# A minibinder against a MazG-like nucleotide pyrophosphohydrolase

The starting design is an 87-residue minibinder that lays its β-sheet across helices of the MazG-like nucleotide pyrophosphohydrolase from Ilzatvirus. All structures and effects on binding here are computed estimates, not measurements.

Target sequence: MNADKRAHLLTMVEVIQLVLDTAQADVYERTHDALRVAIHSVRTDEYHKLQNMRKHEGKNASTDKQIELSIHCLFELDAAVQCHEDLDYIGLKRHLERASLTEVPAAKPVKKKSTTGLRKRRA

Starting design: SYKKIEVTEEELEIIEEIVEEVLEKNLEYGAKLITPKYVATIEPFYEDEDSNLLFLKIKIIEKGKEPVALVFVKNGEIEDVYLFVKQ

A model of the two together, with the target as the first chain:
């Protein structure tokens, strides 16, 4: 999982804690559902990345290390999904912080995500 | 800890500008919008295809206020705004 995706999920946990601290029950349900979708999207992307890397398993130490990091990331994301279902936001934050980052540098981001969360306000 | 506050006309105008910029430019996670009136950090928070939730950390330069906002956008329009200040 890249650092930007982890930071985004952690920010969403901060938002839910803000909503709970301010007793905004109608906002809470919407933010809880949005976080569920976001966690599952990141988990699905990581799973596909792992399956693609496994096509090259054993070919070099760098690929094998990335596979190991991805397996650990998916383990922590699975635990995060359970914490989210259990409304355990302290545990959720902890598992997201433990989720392994890939060693792929973020210096050259592919900017395809700029539209995924938002639509143009005016047609 | 945060407290919910009422949204003033000035704050609503600022939030509307930020939302318009976000929708027009498809801003990335953690983007900053820097203007003479305010600095905003924008966290797009995706709910579904027709709806968006934005988390904004705003510094209003003239007044020195640093509210945070939750903004619900539906079909490209602001549906709800919730504004909070730290106590």
């Amino acid at each position: 999982m890249n650092a930007d995706k982890r930071a985004h999920l952690l920010t969403m946990v901060e938002v839910i804690q803000l909503v709970l601290d301010t007793a905004q029950a109608d906002v809470y349900e919407r933010t809880h559902d949005a976080l569920r979708v976001a966690i599952h999207s990141v988990r699905t992307d990581e799973y596909h990345k792992l399956q693609n890397m496994r096509k090259h398993e054993g070919k070099n130490a760098s690929t094998d290390k990335q596979i190991e990091l991805s397996i650990h990331c998916l383990f922590e994301l699975d635990a995060a999904v359970q914490c989210h279902e259990d409304l355990d936001y302290i545990g959720l934050k902890r598992h997201l912080e433990r989720a392994s980052l890939t060693e792929v540098p973020a210096a050259k981001p592919v900017k395809k995500k700029s539209t995924t969360g938002l639509r143009k306000r005016r047609a | 800890s945060y407290k919910k506050i009422e949204v003033t006309e000035e704050e609503l105008e600022i939030i509307e500008e930020i939302v318009e910029e976000v929708l027009e430019k498809n801003l990335e996670y953690g983007a900053k919008l820097i203007t003479p009136k305010y600095v905003a950090t924008i966290e797009p928070f995706y709910e579904d295809e027709d709806s968006n939730l934005l988390f904004l950390k705003i510094k209003i330069i003239e007044k020195g206020k640093e509210p945070v906002a939750l903004v619900f956008v539906k079909n490209g329009e602001i549906e709800d705004v919730y504004l909070f200040v730290k106590q």

The binder's Tyr2, Phe45, Phe55, Leu70 and Phe84 cover a largely nonpolar stripe formed by target Thr11, Met12, Val15, Leu18 and Thr22. Beside it, binder Glu47, Glu79 and Asp80 form salt bridges with target Arg30. Each variant is made from, and compared with, the best design so far, called the incumbent.

## The sheet face and a flanking loop

The first variant changes lysine 57 to tyrosine, phenylalanine 72 to leucine and tyrosine 82 to alanine. The lysine pairs with target Glu14, the phenylalanine covers target Val27 and Arg30, and the tyrosine meets target Val27 and hydrogen-bonds to Asp26. The substitutions greatly reduce predicted affinity. No reliable pose emerges, perhaps because a salt bridge and two aromatic rings are lost together.

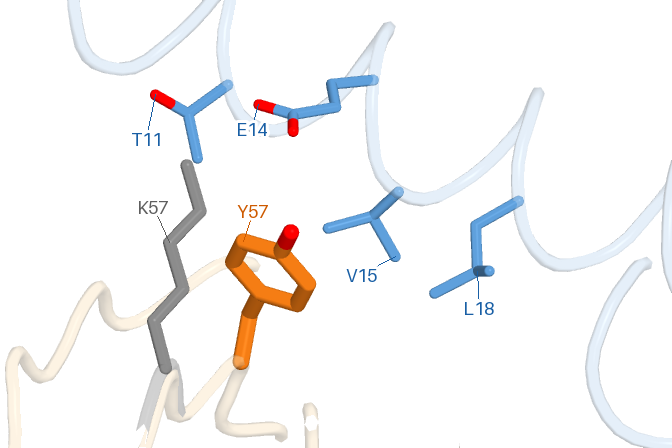
Lysine 57 to tyrosine is overlaid on the incumbent's pose, with the old side chain gray, the new one orange and target Thr11, Glu14, Val15 and Leu18 blue. Here and below, any dashes link polar atoms that lie close in one sampled model; a bond that most other predictions lack is treated as absent in the text.

Under evaluation next is phenylalanine 45 to isoleucine, where the ring rests on target Met12. The variant is predicted to bind about as tightly as the incumbent, which stays. In a shifted pose, the isoleucine touches target Met12 and Val15 and makes a backbone hydrogen bond to His8, while binder Phe55 leaves that valine. Gains and losses may cancel.

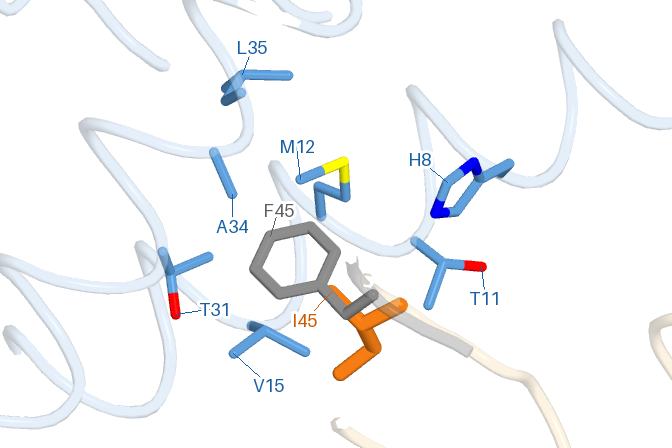
Phenylalanine 45 to isoleucine is shown with target His8, Thr11, Met12 and Val15.

Another variant changes asparagine 26 to glycine, tyrosine 46 to aspartate and leucine 70 to lysine. The asparagine has no stable partner on the target, the tyrosine grazes target Ala34 and Leu118, and the leucine sits on target Val15. Introducing these is expected to lower binding sharply. The binder's placement becomes uncertain, plausibly because a charge now faces the nonpolar stripe.

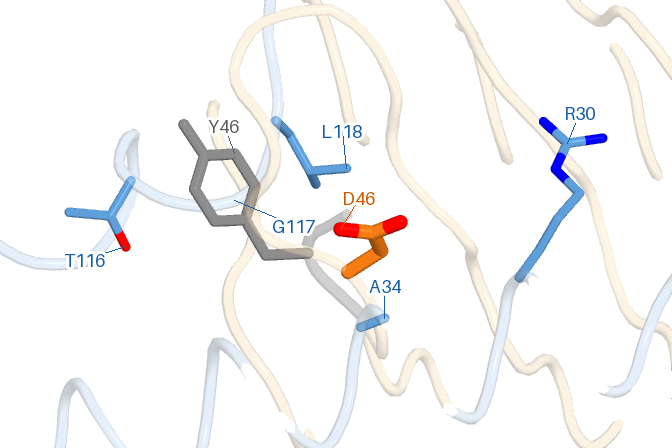
Tyrosine 46 to aspartate is overlaid on the incumbent's pose near target Arg30, Ala34 and Leu118.

Tyrosine 29 to leucine replaces a loop residue that lies against target Ala7 and His8 and hydrogen-bonds to Thr11 and the Ala7 backbone. The computed verdict is an improved binder, which becomes the incumbent. The leucine makes no lasting target contact, but binder Lys57 gains target Thr11 and binder Leu70 gains target Leu18. The shifted pose may explain the benefit, although binder Phe55 leaves target Val15 and binder Glu43 approaches the like-charged target Glu14.

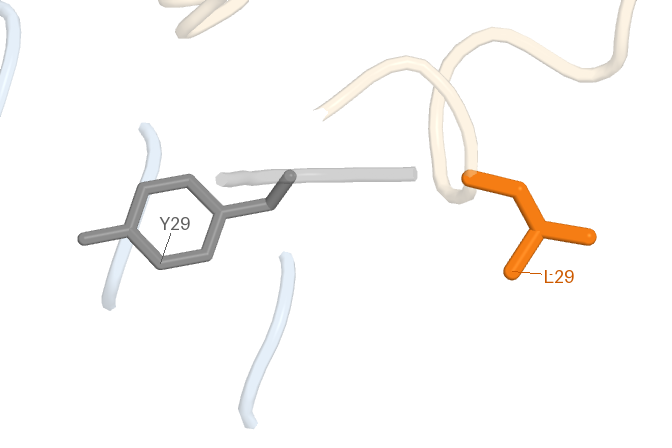
Tyrosine 29 to leucine is shown in the new pose, with no target residue near enough to draw.

## Strand 3 and the neighbouring strands

The next variant changes glutamate 43 to valine, phenylalanine 45 to glutamine and tyrosine 82 to asparagine. The glutamate hydrogen-bonds to target Thr11, the phenylalanine covers target Thr11, Met12 and Val15, and the tyrosine engages target Asp26 and Val27. Together they severely impair modelled binding. No clear pose results, possibly for want of aromatic packing.

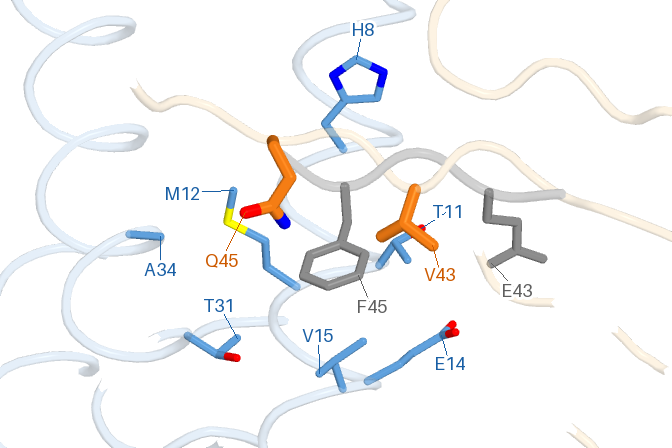
Phenylalanine 45 to glutamine and glutamate 43 to valine are overlaid on the incumbent's pose near target Thr11, Met12, Glu14 and Val15.

Lysine 4 to tyrosine, glutamate 43 to arginine and phenylalanine 72 to leucine alter contacts with target Gln24, Thr11 and the Val27–Arg30 patch, respectively. Applied together, they yield a much looser predicted binder with no dependable pose. Arginine could in principle pair with target Glu14, but any such benefit appears outweighed.

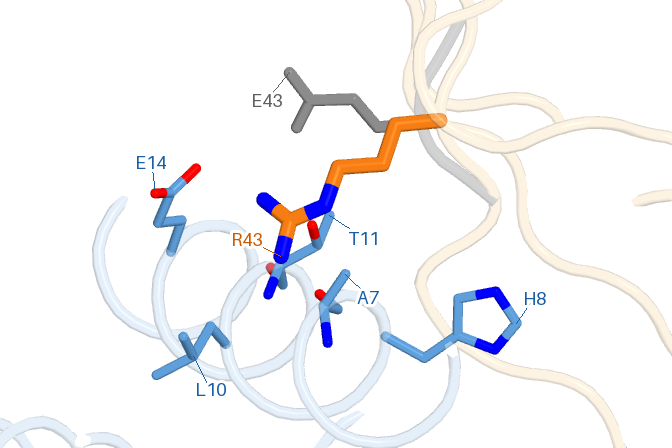
Glutamate 43 to arginine is overlaid on the incumbent's pose near target His8, Thr11 and Glu14.

Phenylalanine 55 to tyrosine adds a hydroxyl to a ring now lying against target Arg30 and Ala34. The substitution is roughly neutral for predicted affinity and is not kept. Both contacts persist and binder Tyr46 gains target Ala38, suggesting that the hydroxyl fits but adds little.

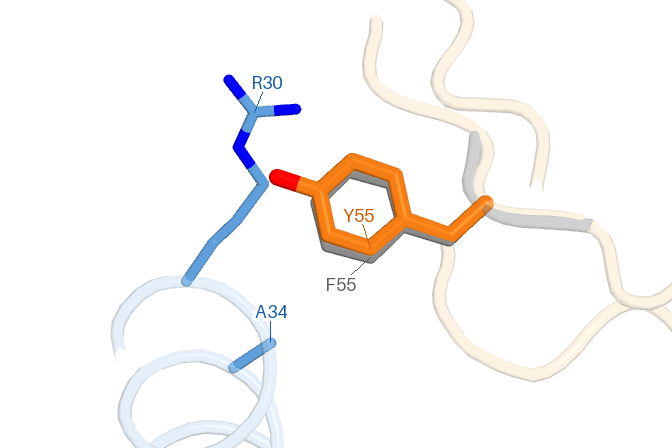
Phenylalanine 55 to tyrosine is shown in the new pose with target Arg30 and Ala34.

Now consider glutamate 43 to leucine, leucine 70 to serine and aspartate 80 to glutamate. The old glutamate bonds to target Thr11, the leucine covers target Val15 and Leu18, and the aspartate pairs with target Arg30. The result is modelled as a far looser binder than the incumbent. It has no settled pose, perhaps partly because serine is too small and polar for the stripe.

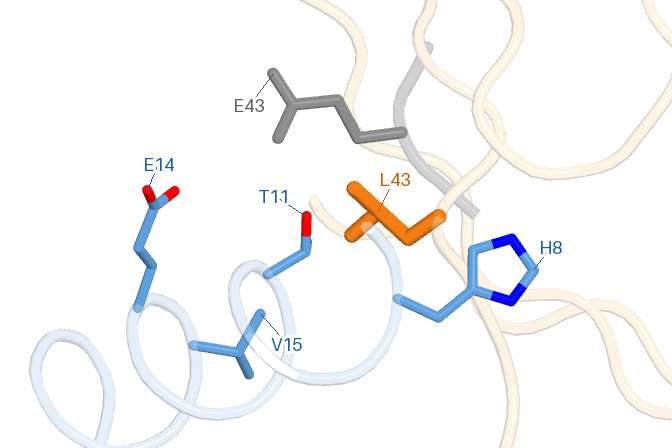
Glutamate 43 to leucine is overlaid on the incumbent's pose near target Thr11, Glu14 and Val15.

Lysine 4 to histidine, tyrosine 46 to valine and phenylalanine 84 to leucine follow. The lysine touches target Gln24, the tyrosine target Met12 and Ala34, and the phenylalanine target Leu18, Thr22 and Gln24. Introducing them is predicted to lower binding greatly. In a different pose, binder His4 and Val46 lack stable contacts, and Leu84 meets target Val15 and Leu18. The shorter side chains may not reach their former partners.

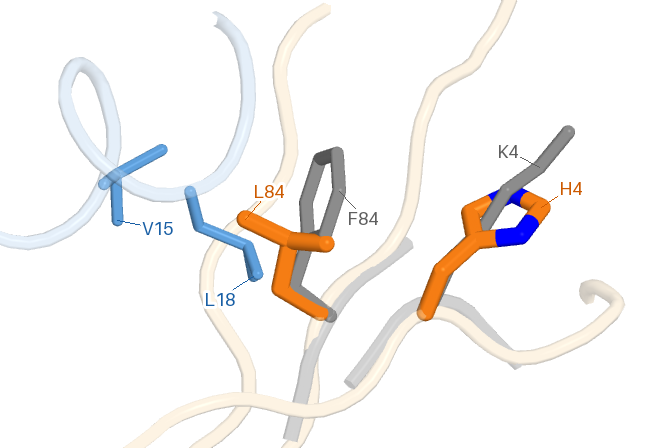
Phenylalanine 84 to leucine and lysine 4 to histidine are shown in the new pose with target Val15 and Leu18.

## The loop and the edges of the interface

Asparagine 26 to glycine, now alone, alters a loop residue with no persistent target contact. The predicted verdict is a badly impaired binder. Glycine makes no stable contact either, but the pose shifts and binder Leu70 leaves target Leu18. Local contacts offer no explanation, though added loop flexibility might contribute in this background.

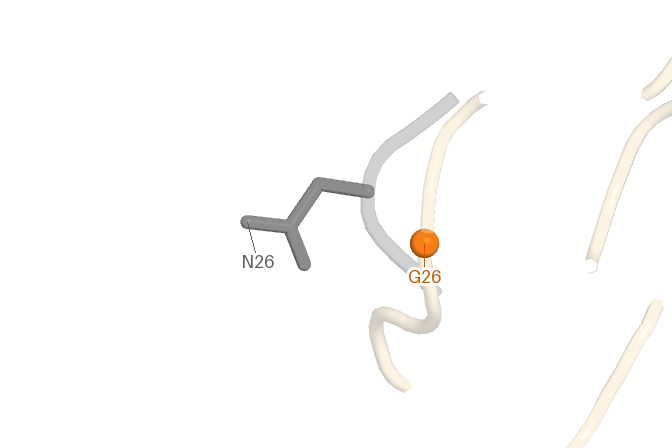
Asparagine 26 to glycine is shown with no target residue near enough to draw.

The next substitutions are tyrosine 2 to threonine, proline 44 to threonine and phenylalanine 45 to methionine. The tyrosine rests on target Leu18, the proline brushes target His8, and the phenylalanine covers target Thr11, Met12 and Val15. When introduced, they strongly impair predicted binding. As the pose shifts, binder Thr2 meets target Leu18 and Thr22, binder Thr44 takes over the phenylalanine's partners, and the methionine makes only a backbone hydrogen bond to target His8. These contacts may be poor replacements for the aromatic rings.

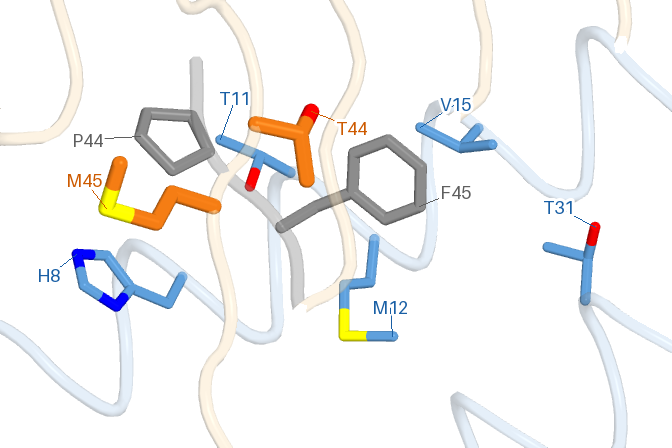
Phenylalanine 45 to methionine and proline 44 to threonine are shown with target His8, Thr11, Met12 and Val15.

Tyrosine 46 to leucine, phenylalanine 55 to tryptophan and phenylalanine 84 to leucine replace rings that between them touch target Met12, Leu18, Thr22, Gln24, Arg30 and Ala34. The combination yields a much looser computed binder with no convincing pose. All three positions remain hydrophobic, so shape probably matters too.

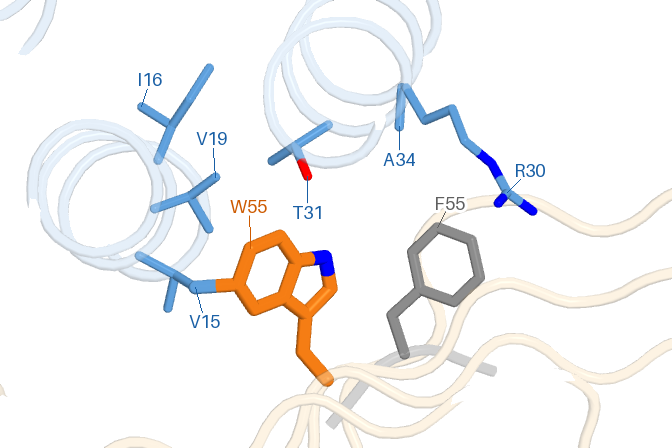
Phenylalanine 55 to tryptophan is shown with target Val15, Val19, Arg30 and Ala34.

Glutamate 47 to proline alters a strand residue that no longer holds a target partner. The substitution greatly reduces predicted affinity. The proline reaches target Val37, but despite other gains, binder Tyr46, Lys57 and Leu70 lose target Ala34, Thr11 and Leu18, respectively. Lacking an amide hydrogen, proline may distort the strand.

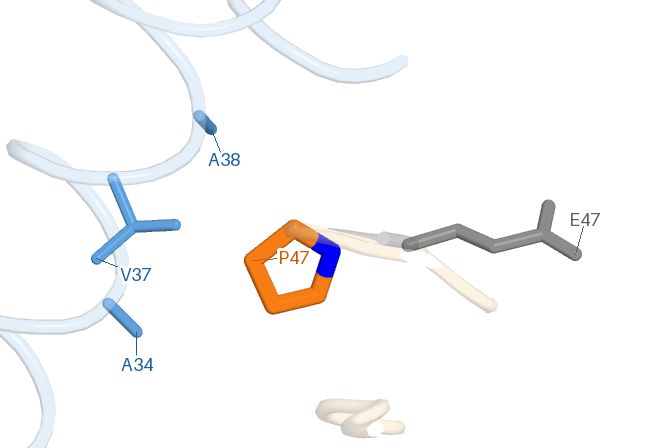
Glutamate 47 to proline is shown in the new pose with target Ala34, Val37 and Ala38.

Under evaluation next are leucine 12 to lysine, asparagine 26 to glycine and proline 44 to alanine. The helical leucine and the asparagine have no stable target contacts, and the proline only grazes target His8. The variant is predicted to bind far more tightly and becomes the incumbent. Binder Lys12 and Gly26 remain unengaged, but a shift brings Ala44 and Leu29 onto target Thr11. Binder Lys4 gains target Val27 and a salt bridge with Asp26, while binder Glu43 leaves target Thr11 and the repulsive Glu14. Removing proline may let the strand settle better, but no single substitution can be credited, and the glycine alone is unfavourable.

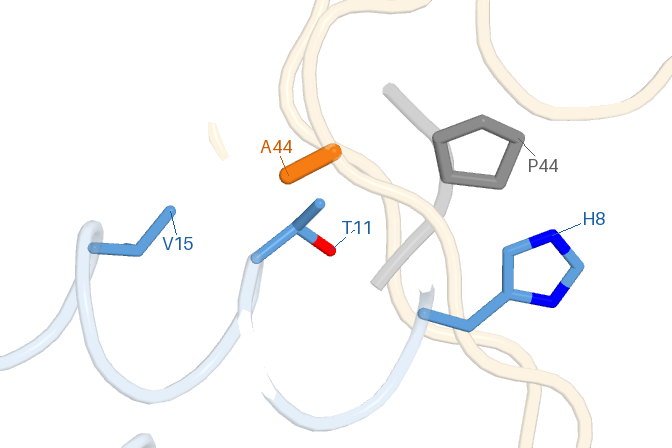
Proline 44 to alanine is shown with target His8, Thr11 and Val15.

## Contacts around target Arg30 and Thr11

Tyrosine 82 to histidine changes a ring lying against target Val27 and Arg30. Introducing it is expected to lower binding steeply. Histidine keeps only the valine contact, and the shifted pose breaks binder Lys4's salt bridge. The larger ring may be needed to span this patch.

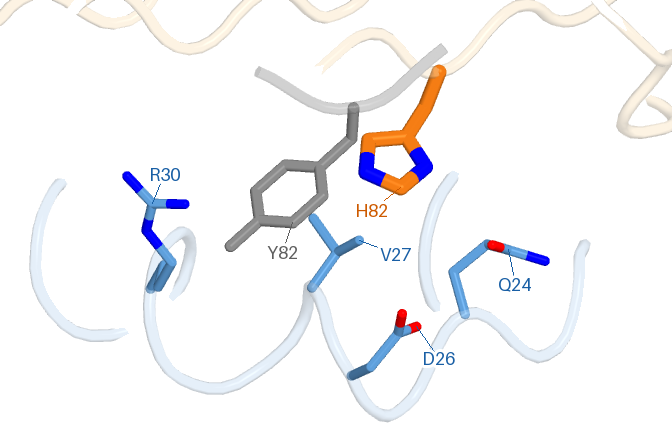
Tyrosine 82 to histidine is shown with target Gln24, Asp26, Val27 and Arg30.

Glutamate 43 to tyrosine replaces a residue that now only skims target Thr11. The computed verdict is a severely impaired binder. The tyrosine settles against that threonine, while binder Leu29 loses it and binder Lys4 loses target Asp26 and Val27. The bulky ring probably tilts the binder away from those contacts.

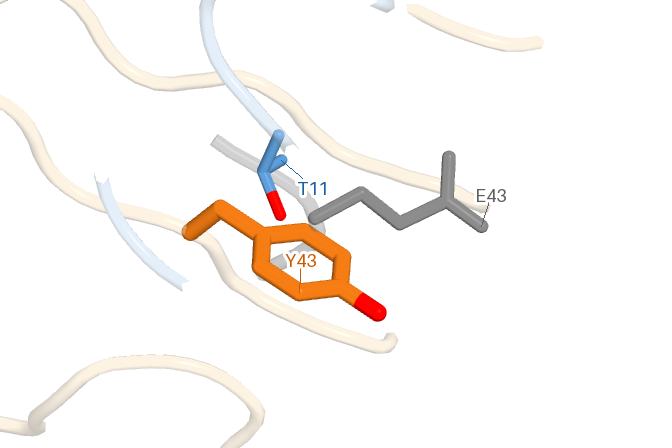
Glutamate 43 to tyrosine is shown in the new pose with target Thr11.

Leucine 53 to isoleucine reshapes a strand 4 side chain resting on target Ala34. When introduced, it impairs predicted binding. The isoleucine touches target Thr31 and Ala34, but in a different pose, suggesting that branching nearer the backbone fits the incumbent's arrangement poorly.

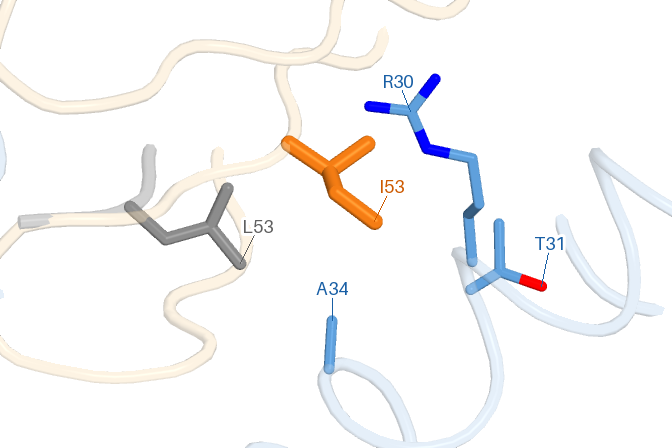
Leucine 53 to isoleucine is shown in the new pose with target Arg30, Thr31 and Ala34.

## The whole interface

The best design carries leucine 12 to lysine, asparagine 26 to glycine, tyrosine 29 to leucine and proline 44 to alanine. It is predicted to bind far better than the start, with a confidently modelled interface.

Final design: SYKKIEVTEEEKEIIEEIVEEVLEKGLELGAKLITPKYVATIEAFYEDEDSNLLFLKIKIIEKGKEPVALVFVKNGEIEDVYLFVKQ

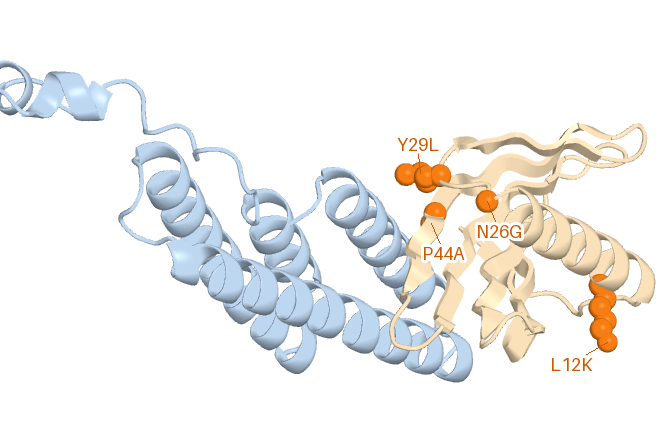
The final complex shows the target in pale blue, the binder in pale orange and the substituted side chains as orange spheres.

The predictions favour a hydrophobic sheet face, with binder Tyr2, Phe55, Leu70 and Phe84 along the target stripe from Met12 to Thr22. Aromatic Phe45 and Tyr46 of the binder meet target His8, and the tyrosine extends to target Met12, Ala38 and Val42. Binder Phe72 and Tyr82 flank target Arg30, and binder Leu53 covers target Ala34. Complementary charges line the rim, where binder Glu79 and Asp80 pair with target Arg30, binder Lys4 with target Asp26, and binder Glu49 with target Lys5.

Near target Thr11, the predictions favour leucine at binder position 29 and, alongside Lys12 and Gly26, alanine at 44. They disfavour tyrosine at 43, proline at 47, isoleucine at 53, histidine at 82 and glycine at 26 on its own. Combined variants also argue, less specifically, against polar residues at 70 and against replacing several aromatic rings at once.